User: What is the target, and where does the binder sit on it?

Target sequence: MRLAQSVSTLDTDDGTVLLHERDGKFYQLNATGSEVLSRLLAGERLPDVVSGIAERSGAVRETVHRDVTALIDRLRGAGLVAP

Starting binder sequence: GFPPPMIREPKKPKKFGKGAYDEENFDEAAFEADVRKALKKAEKKNGKKFSKDAVIKSAAFDEETDILWLSIRDKGKNYLVRIDKDLNLSIYKL

Predicted complex (target, then binder):
């Protein structure tokens, strides 16, 4: 997974901001969303990202998997990432 | 089920600075003017200036945090600019 063209990311004191420069829209990620995006952009596999979050948070793995999948769908639907 | 969404997009504001904006008839030019005024105030407070040729490419006001976000192109470079309710200015080079 990689960032789409004309998308920039920046870590700020209030979380990660994604800027889609073509449409001028801003998106904000919470801490968990920032971690998911960062690890997937670094080339980590989805099961490993999900397992890491579940282990650290104590959350049910299948709940984490569902929520991470929903984030990825949102990122793709907004044109922020590409395969 | 769990905590707040991992990703969100700031909505068009109902109010920013002295301006009030109609949700159905959002006046982009009025918002842009209020944004430019806020940027000038923040620059003055923080002793920082973009050049006279700088272009605000986009702006969004986040009513949940009272933070104004700007995308600015200046001298061939792109910046993300964060202005809080107290006019504290943060500039991030993209």
């Amino acid at each position: 997974m990689r960032l789409a063209q004309s998308v920039s990311t920046l870590d700020t004191d209030d979380g990660t901001v994604l800027l889609h420069e073509r449409d001028g829209k801003f998106y904000q990620l919470n801490a968990t969303g920032s971690e998911v995006l960062s690890r997937l952009l670094a080339g980590e596999r989805l099961p490993d990202v999900v397992s890491g979050i579940a282990e650290r948070s104590g959350a049910v793995r299948e709940t984490v998997h569902r929520d991470v999948t929903a984030l990825i769908d949102r990122l793709r639907g907004a044109g922020l990432v590409a395969p | 089920g769990f905590p707040p969404p991992m990703i969100r997009e700031p909505k068009k504001p109902k109010k920013f600075g002295k301006g009030a904006y109609d949700e159905e008839n959002f006046d982009e030019a009025a918002f842009e003017a209020d944004v430019r005024k806020a940027l000038k105030k923040a620059e003055k407070k923080n002793g920082k200036k973009f050049s006279k040729d700088a272009v605000i490419k986009s702006a969004a006001f986040d009513e949940e945090t009272d933070i104004l976000w700007l995308s600015i192109r200046d001298k061939g470079k792109n910046y993300l600019v964060r202005i809080d309710k107290d006019l504290n200015l943060s500039i991030y080079k993209l």

Model: The target is a PqqD family chaperone from Streptomyces, involved in lasso peptide biosynthesis. Its site combines a sheet face, including L10, V17 and F26, with the strand running through Q28 and a neighbouring helix bearing L71, R74 and L75. The 94-residue minibinder pairs its first strand with that target strand and lays its other strands across the sheet face. All structures and outcomes here are computed, with no experimental confirmation.

User: What does K52A do to the starting binder?

Model: It brings a large predicted gain, and this design becomes the reference. Binder position 52 lies in a loop, and neither lysine nor alanine keeps a steady contact with the target, so local contacts do not explain the result.

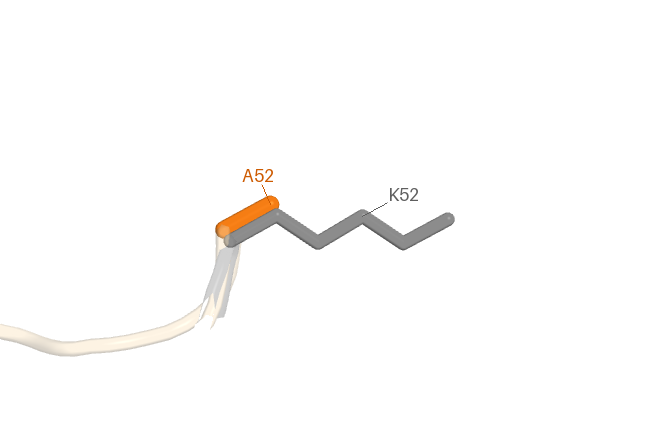
Binder substitution K52A, with the old binder laid onto the new pose, the old side chain gray and the new one orange; target residues, otherwise blue, are too distant to be drawn. Only one of the repeated predictions is pictured each time, with dashes for its possible hydrogen bonds; only those that persist from model to model count as bonds in the text.

User: With K52A carried forward, what about R8Y and E9L?

Model: The pair is predicted to be strongly damaging. In the reference, these first-strand residues follow the target's strand: binder R8 lies against target Q28 and shares a backbone hydrogen bond with it, while binder E9 rests on target Y27. The new design cannot be placed reliably, so its contacts are unknown, and neither substitution can be singled out.

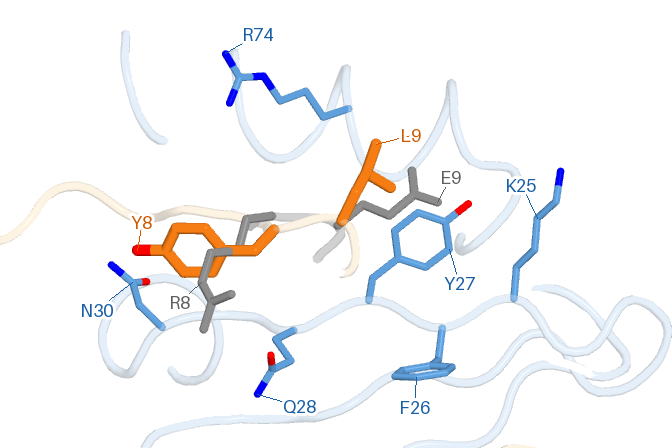
Binder substitutions R8Y and E9L, with target F26, Y27 and Q28.

User: How does G1W fare?

Model: It gives a large predicted loss. The binder's terminal glycine only grazes target T63 and D67. Tryptophan spreads across a patch including target T32, I53 and V64 and hydrogen bonds to D67, while binder M6 gains contact with target N30. These added contacts do not explain the loss, but they show that touching more of the target need not improve a design.

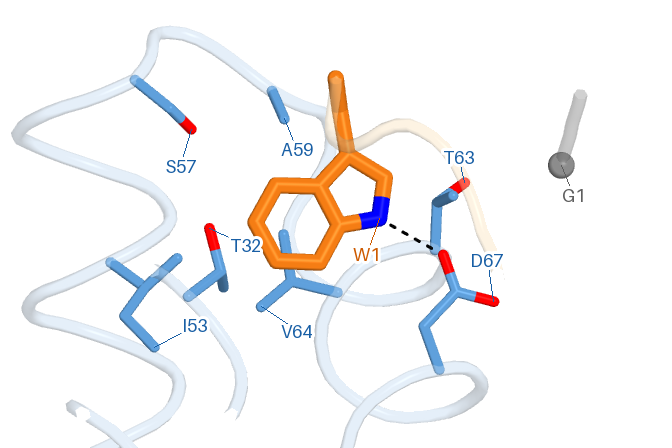
Binder substitution G1W, with the old binder laid onto the new pose, near target T32, I53, V64 and D67.

User: And A60K, in the binder's second strand?

Model: That is predicted to be highly deleterious. Binder A60 sits against the aromatic ring of target F26, and with lysine there is no dependable model of the complex. A long, charged side chain plausibly fits poorly where a methyl group meets a nonpolar surface.

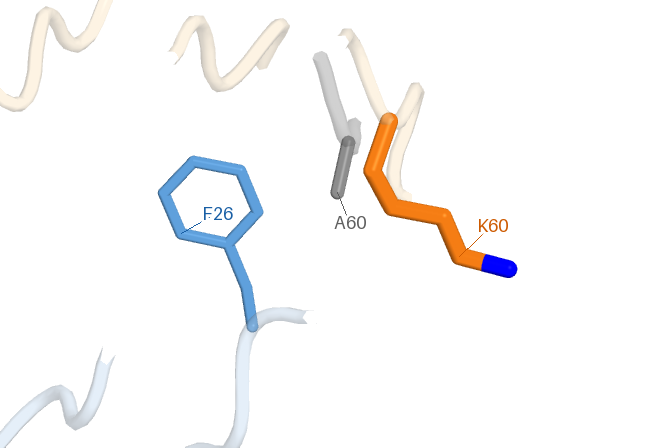
Binder substitution A60K, with the variant laid onto the earlier design's pose, beside target F26.

User: What happens with I7E and L80V?

Model: A large loss is predicted. Binder I7 nestles among target Y27, L29, L71, R74 and L75. Glutamate forms a salt bridge with R74 and still touches L75, but gives up the others and the backbone hydrogen bond to R74. In the binder's fourth strand, V80 retains leucine's contacts with target L10 and F26, although binder W69 loses L10. Charge in a largely hydrophobic pocket is a likely cause, though the two substitutions are not separated.

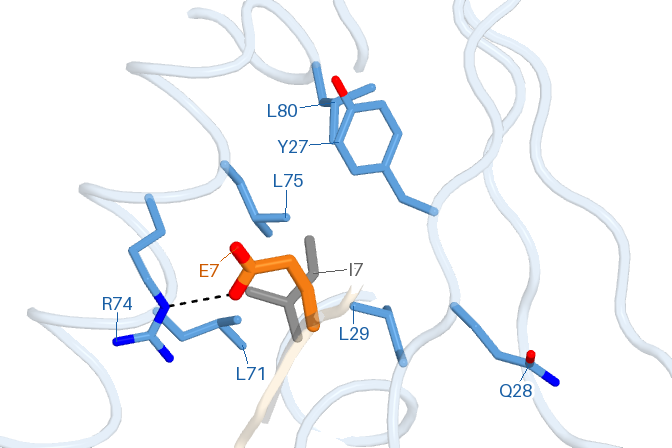
Binder substitution I7E among target Y27, L29, L71, R74 and L75.

User: What about M6F with S71A?

Model: This design is predicted to be damaging. Binder M6, in the loop before the first strand, reaches target T32, G33, D67 and L71. Phenylalanine keeps the backbone pairing with target N30 but leaves those helical residues and settles against N30. Binder position 71 only skims target L19 and F26 as either serine or alanine. Flexible methionine may fit between the helices better than a rigid ring, but S71A could also contribute.

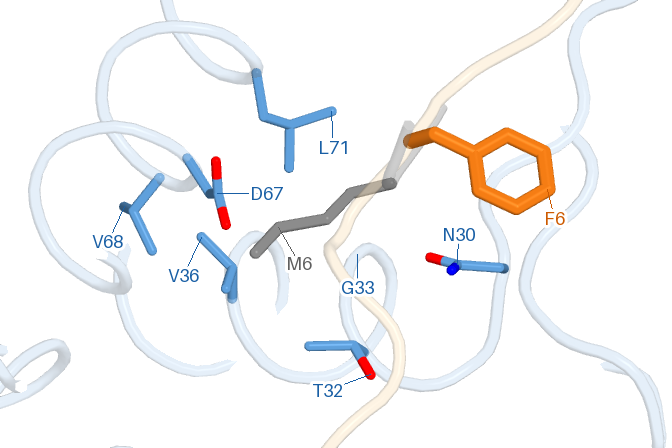
Binder substitution M6F, with target N30, T32, G33, D67 and L71.

User: How do E9W and S58F compare with the reference?

Model: Together they are predicted to be severely deleterious. Binder W9 keeps target Y27 and adds R74 and A78. In the second strand, binder S58 hydrogen bonds to the backbone of target G24; phenylalanine has no hydroxyl for that bond and meets K25 and F26 instead. Among other shifts, binder W69 loses target L10 and V17. The two bulky rings may disturb how the sheets meet.

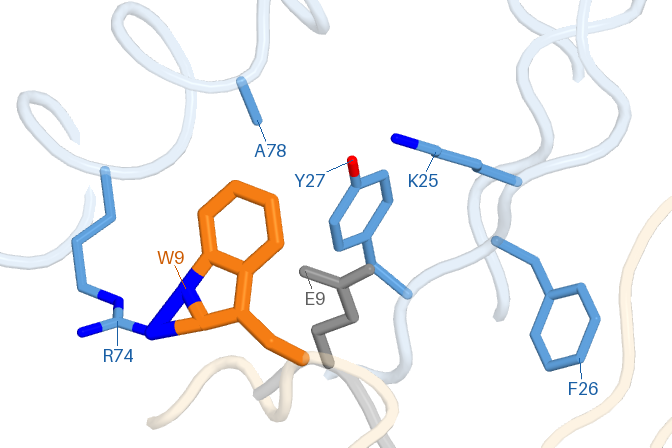
Binder substitution E9W, with target Y27, R74 and A78.

User: What does D62Q do alone?

Model: The predicted loss is large. Binder D62, in the second strand, makes only marginal contact with target Q28. Glutamine hydrogen bonds to it, but packing is lost between binder R8 and Q28 and between binder W69 and target L10. The new bond evidently does not make up for whatever aspartate provides.

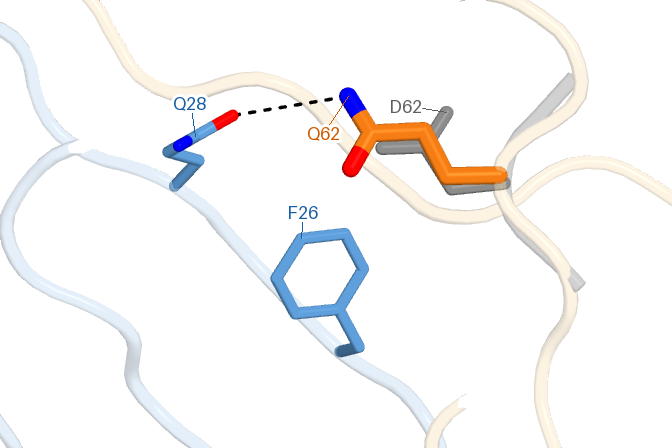
Binder substitution D62Q, with the old binder laid onto the new pose, near target F26 and Q28.

User: And E9R with D62N?

Model: They are predicted to be very damaging. Binder R9 still lies on target Y27 and also reaches K25, while binder N62 gains a hydrogen bond to target Q28. The contacts offer no clear cause. The pair removes two negative charges and puts a positive one near target K25, so less favorable electrostatics is a possibility.

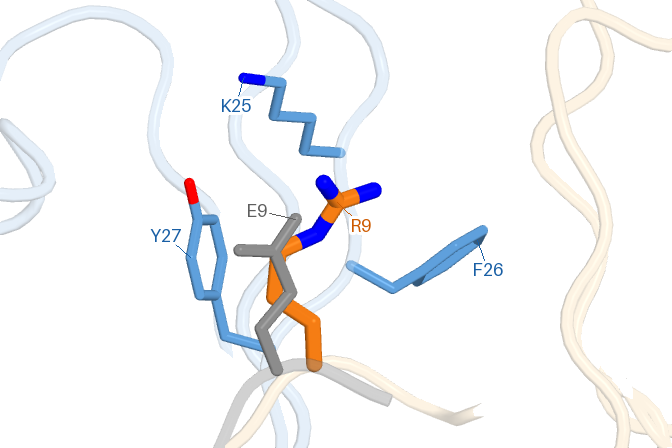
Binder substitution E9R, with target K25, F26 and Y27.

User: What about changing both ends, with G1L and L94H?

Model: This produces a large predicted loss. Binder L1 only brushes target T63, much as glycine does. At the other end, binder L94 touches target E21 in the reference, whereas histidine leans on target L19. Binder R8 also gains a hydrogen bond to target Q28. These modest changes leave the size of the loss unexplained.

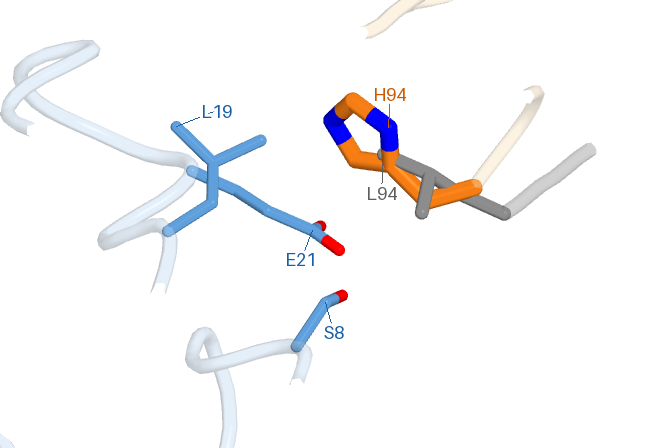
Binder substitution L94H, with target S8, L19 and E21.

User: How does I7V with D62E turn out?

Model: It is predicted to be strongly deleterious, although both substitutions are conservative. Valine, one carbon smaller than binder I7, keeps target L29, L71, R74 and L75 but loses Y27 and the backbone hydrogen bond to R74. Binder E62 reaches further than aspartate, touching and hydrogen bonding to target Q28. An underfilled pocket, the longer acid or both could be responsible.

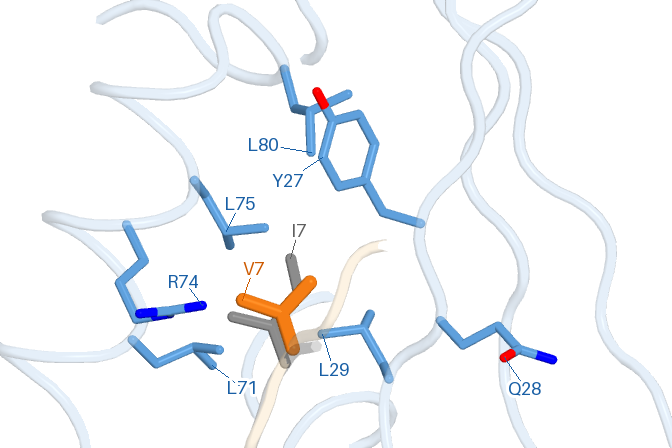
Binder substitution I7V among target Y27, L29, L71, R74 and L75.

User: What is the prediction for D62S?

Model: A large loss is predicted here too. Binder D62 has just a glancing contact with target Q28, yet the serine design yields no trustworthy placement. Together with D62Q, this suggests that aspartate's particular length and charge matter in a way its direct contacts do not reveal.

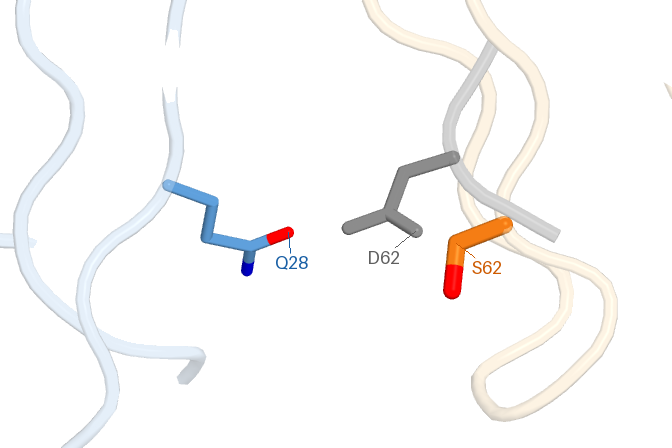
Binder substitution D62S beside target Q28.

User: And G1Y?

Model: Tyrosine there is predicted to be highly damaging. Where glycine hardly engages the target, it contacts target T32, I53, A59 and V64 and hydrogen bonds to D67, and binder F2 now meets target N30 and A31. As with tryptophan, the extra contacts do not account for the outcome. The terminus may be better left small and flexible.

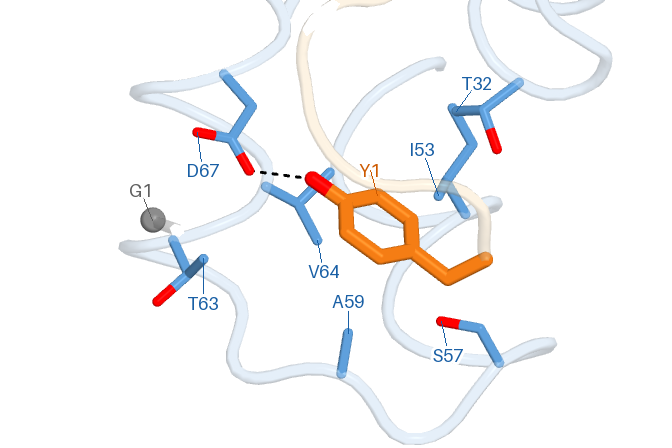
Binder substitution G1Y, with the old binder laid onto the new pose, near target T32, I53, V64 and D67.

User: What do E9M and A60Y do together?

Model: They give a predicted loss. Binder position 9 stays on target Y27 and position 60 on target F26, while binder P10 gains contact with target K25 and F26. With the same partners retained, the cause is unclear. Tyrosine may be too bulky for alanine's place, or glutamate's charge may be missed.

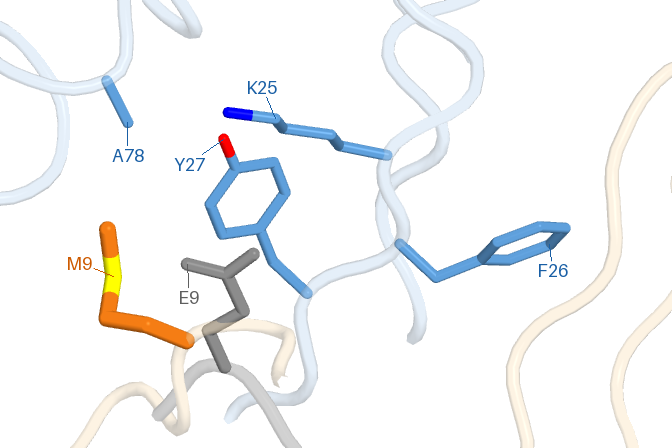
Binder substitution E9M, with target K25, F26, Y27 and A78.

User: How about M6H with L80F?

Model: The combination is predicted to be neutral, so the reference still carries only K52A. Binder H6 preserves the backbone pairing with target N30 but drops methionine's contacts with the helices. Binder F80 keeps target L10 and F26 and extends to S8, T9 and L19, while binder S58 loses its hydrogen bond to target G24. Broader coverage of the sheet might offset a cost at position 6, or each substitution might simply be tolerated.

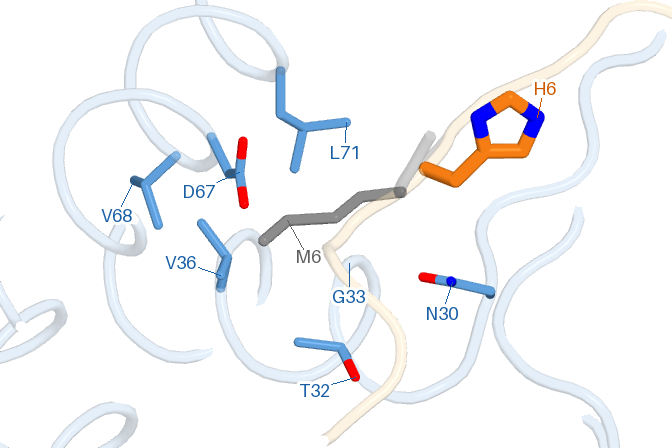
Binder substitution M6H, with target N30, T32, G33, D67 and L71.

User: What happens with P10L and L70M?

Model: This design is predicted to be beneficial and becomes the reference. Binder P10, just after the first strand, only grazes target F26. Leucine rests against F26 and forms a backbone hydrogen bond with it. Proline lacks a backbone amide hydrogen, so replacing it plausibly lets the strand pairing extend. Binder position 70, in the third strand, scarcely meets F26 before or after, and binder S58 loses its hydrogen bond to target G24. The contacts point toward P10L, but no design isolates it.

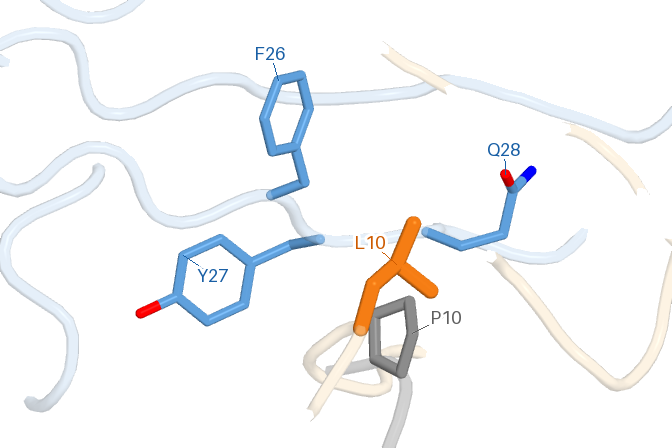
Binder substitution P10L, with target F26, Y27 and Q28.

User: Which design is best overall?

Model: The one carrying K52A, P10L and L70M. It shows a large predicted gain over the start, and its interface is modelled with confidence.

Final binder sequence: GFPPPMIRELKKPKKFGKGAYDEENFDEAAFEADVRKALKKAEKKNGKKFSADAVIKSAAFDEETDILWMSIRDKGKNYLVRIDKDLNLSIYKL

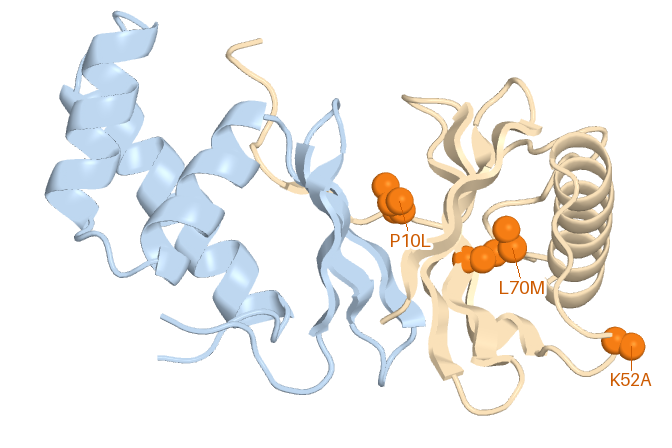
The whole final complex, with the target pale blue, the binder pale orange and the side chains changed by P10L, K52A and L70M as orange spheres.

User: What does this target want from a binder?

Model: The predictions favor a backbone that pairs along the target's strand, with binder positions 6, 8 and 10 hydrogen bonding to target N30, Q28 and F26. In the best design, binder M6 reaches the helices, I7 fills the hydrophobic pocket by target Y27, L29 and L71, R8 and E9 lie along the strand, and leucine replaces proline at 10, alongside M70.

On the sheet face, they favor a small alanine at binder position 60 against target F26, with binder W69, L80 and Y92 covering the surface around target L10. Phenylalanine at binder position 80 is predicted to be tolerated together with M6H. Binder A52 and D62 are also favored, despite little or no direct contact.

The predictions argue against aromatic residues at binder position 1, lysine at 60 and replacing D62. Less directly, since the evidence comes from paired substitutions, they discourage charging or shortening I7, replacing E9 and putting a bulky ring at 58. Extra contacts alone are a poor guide to predicted binding.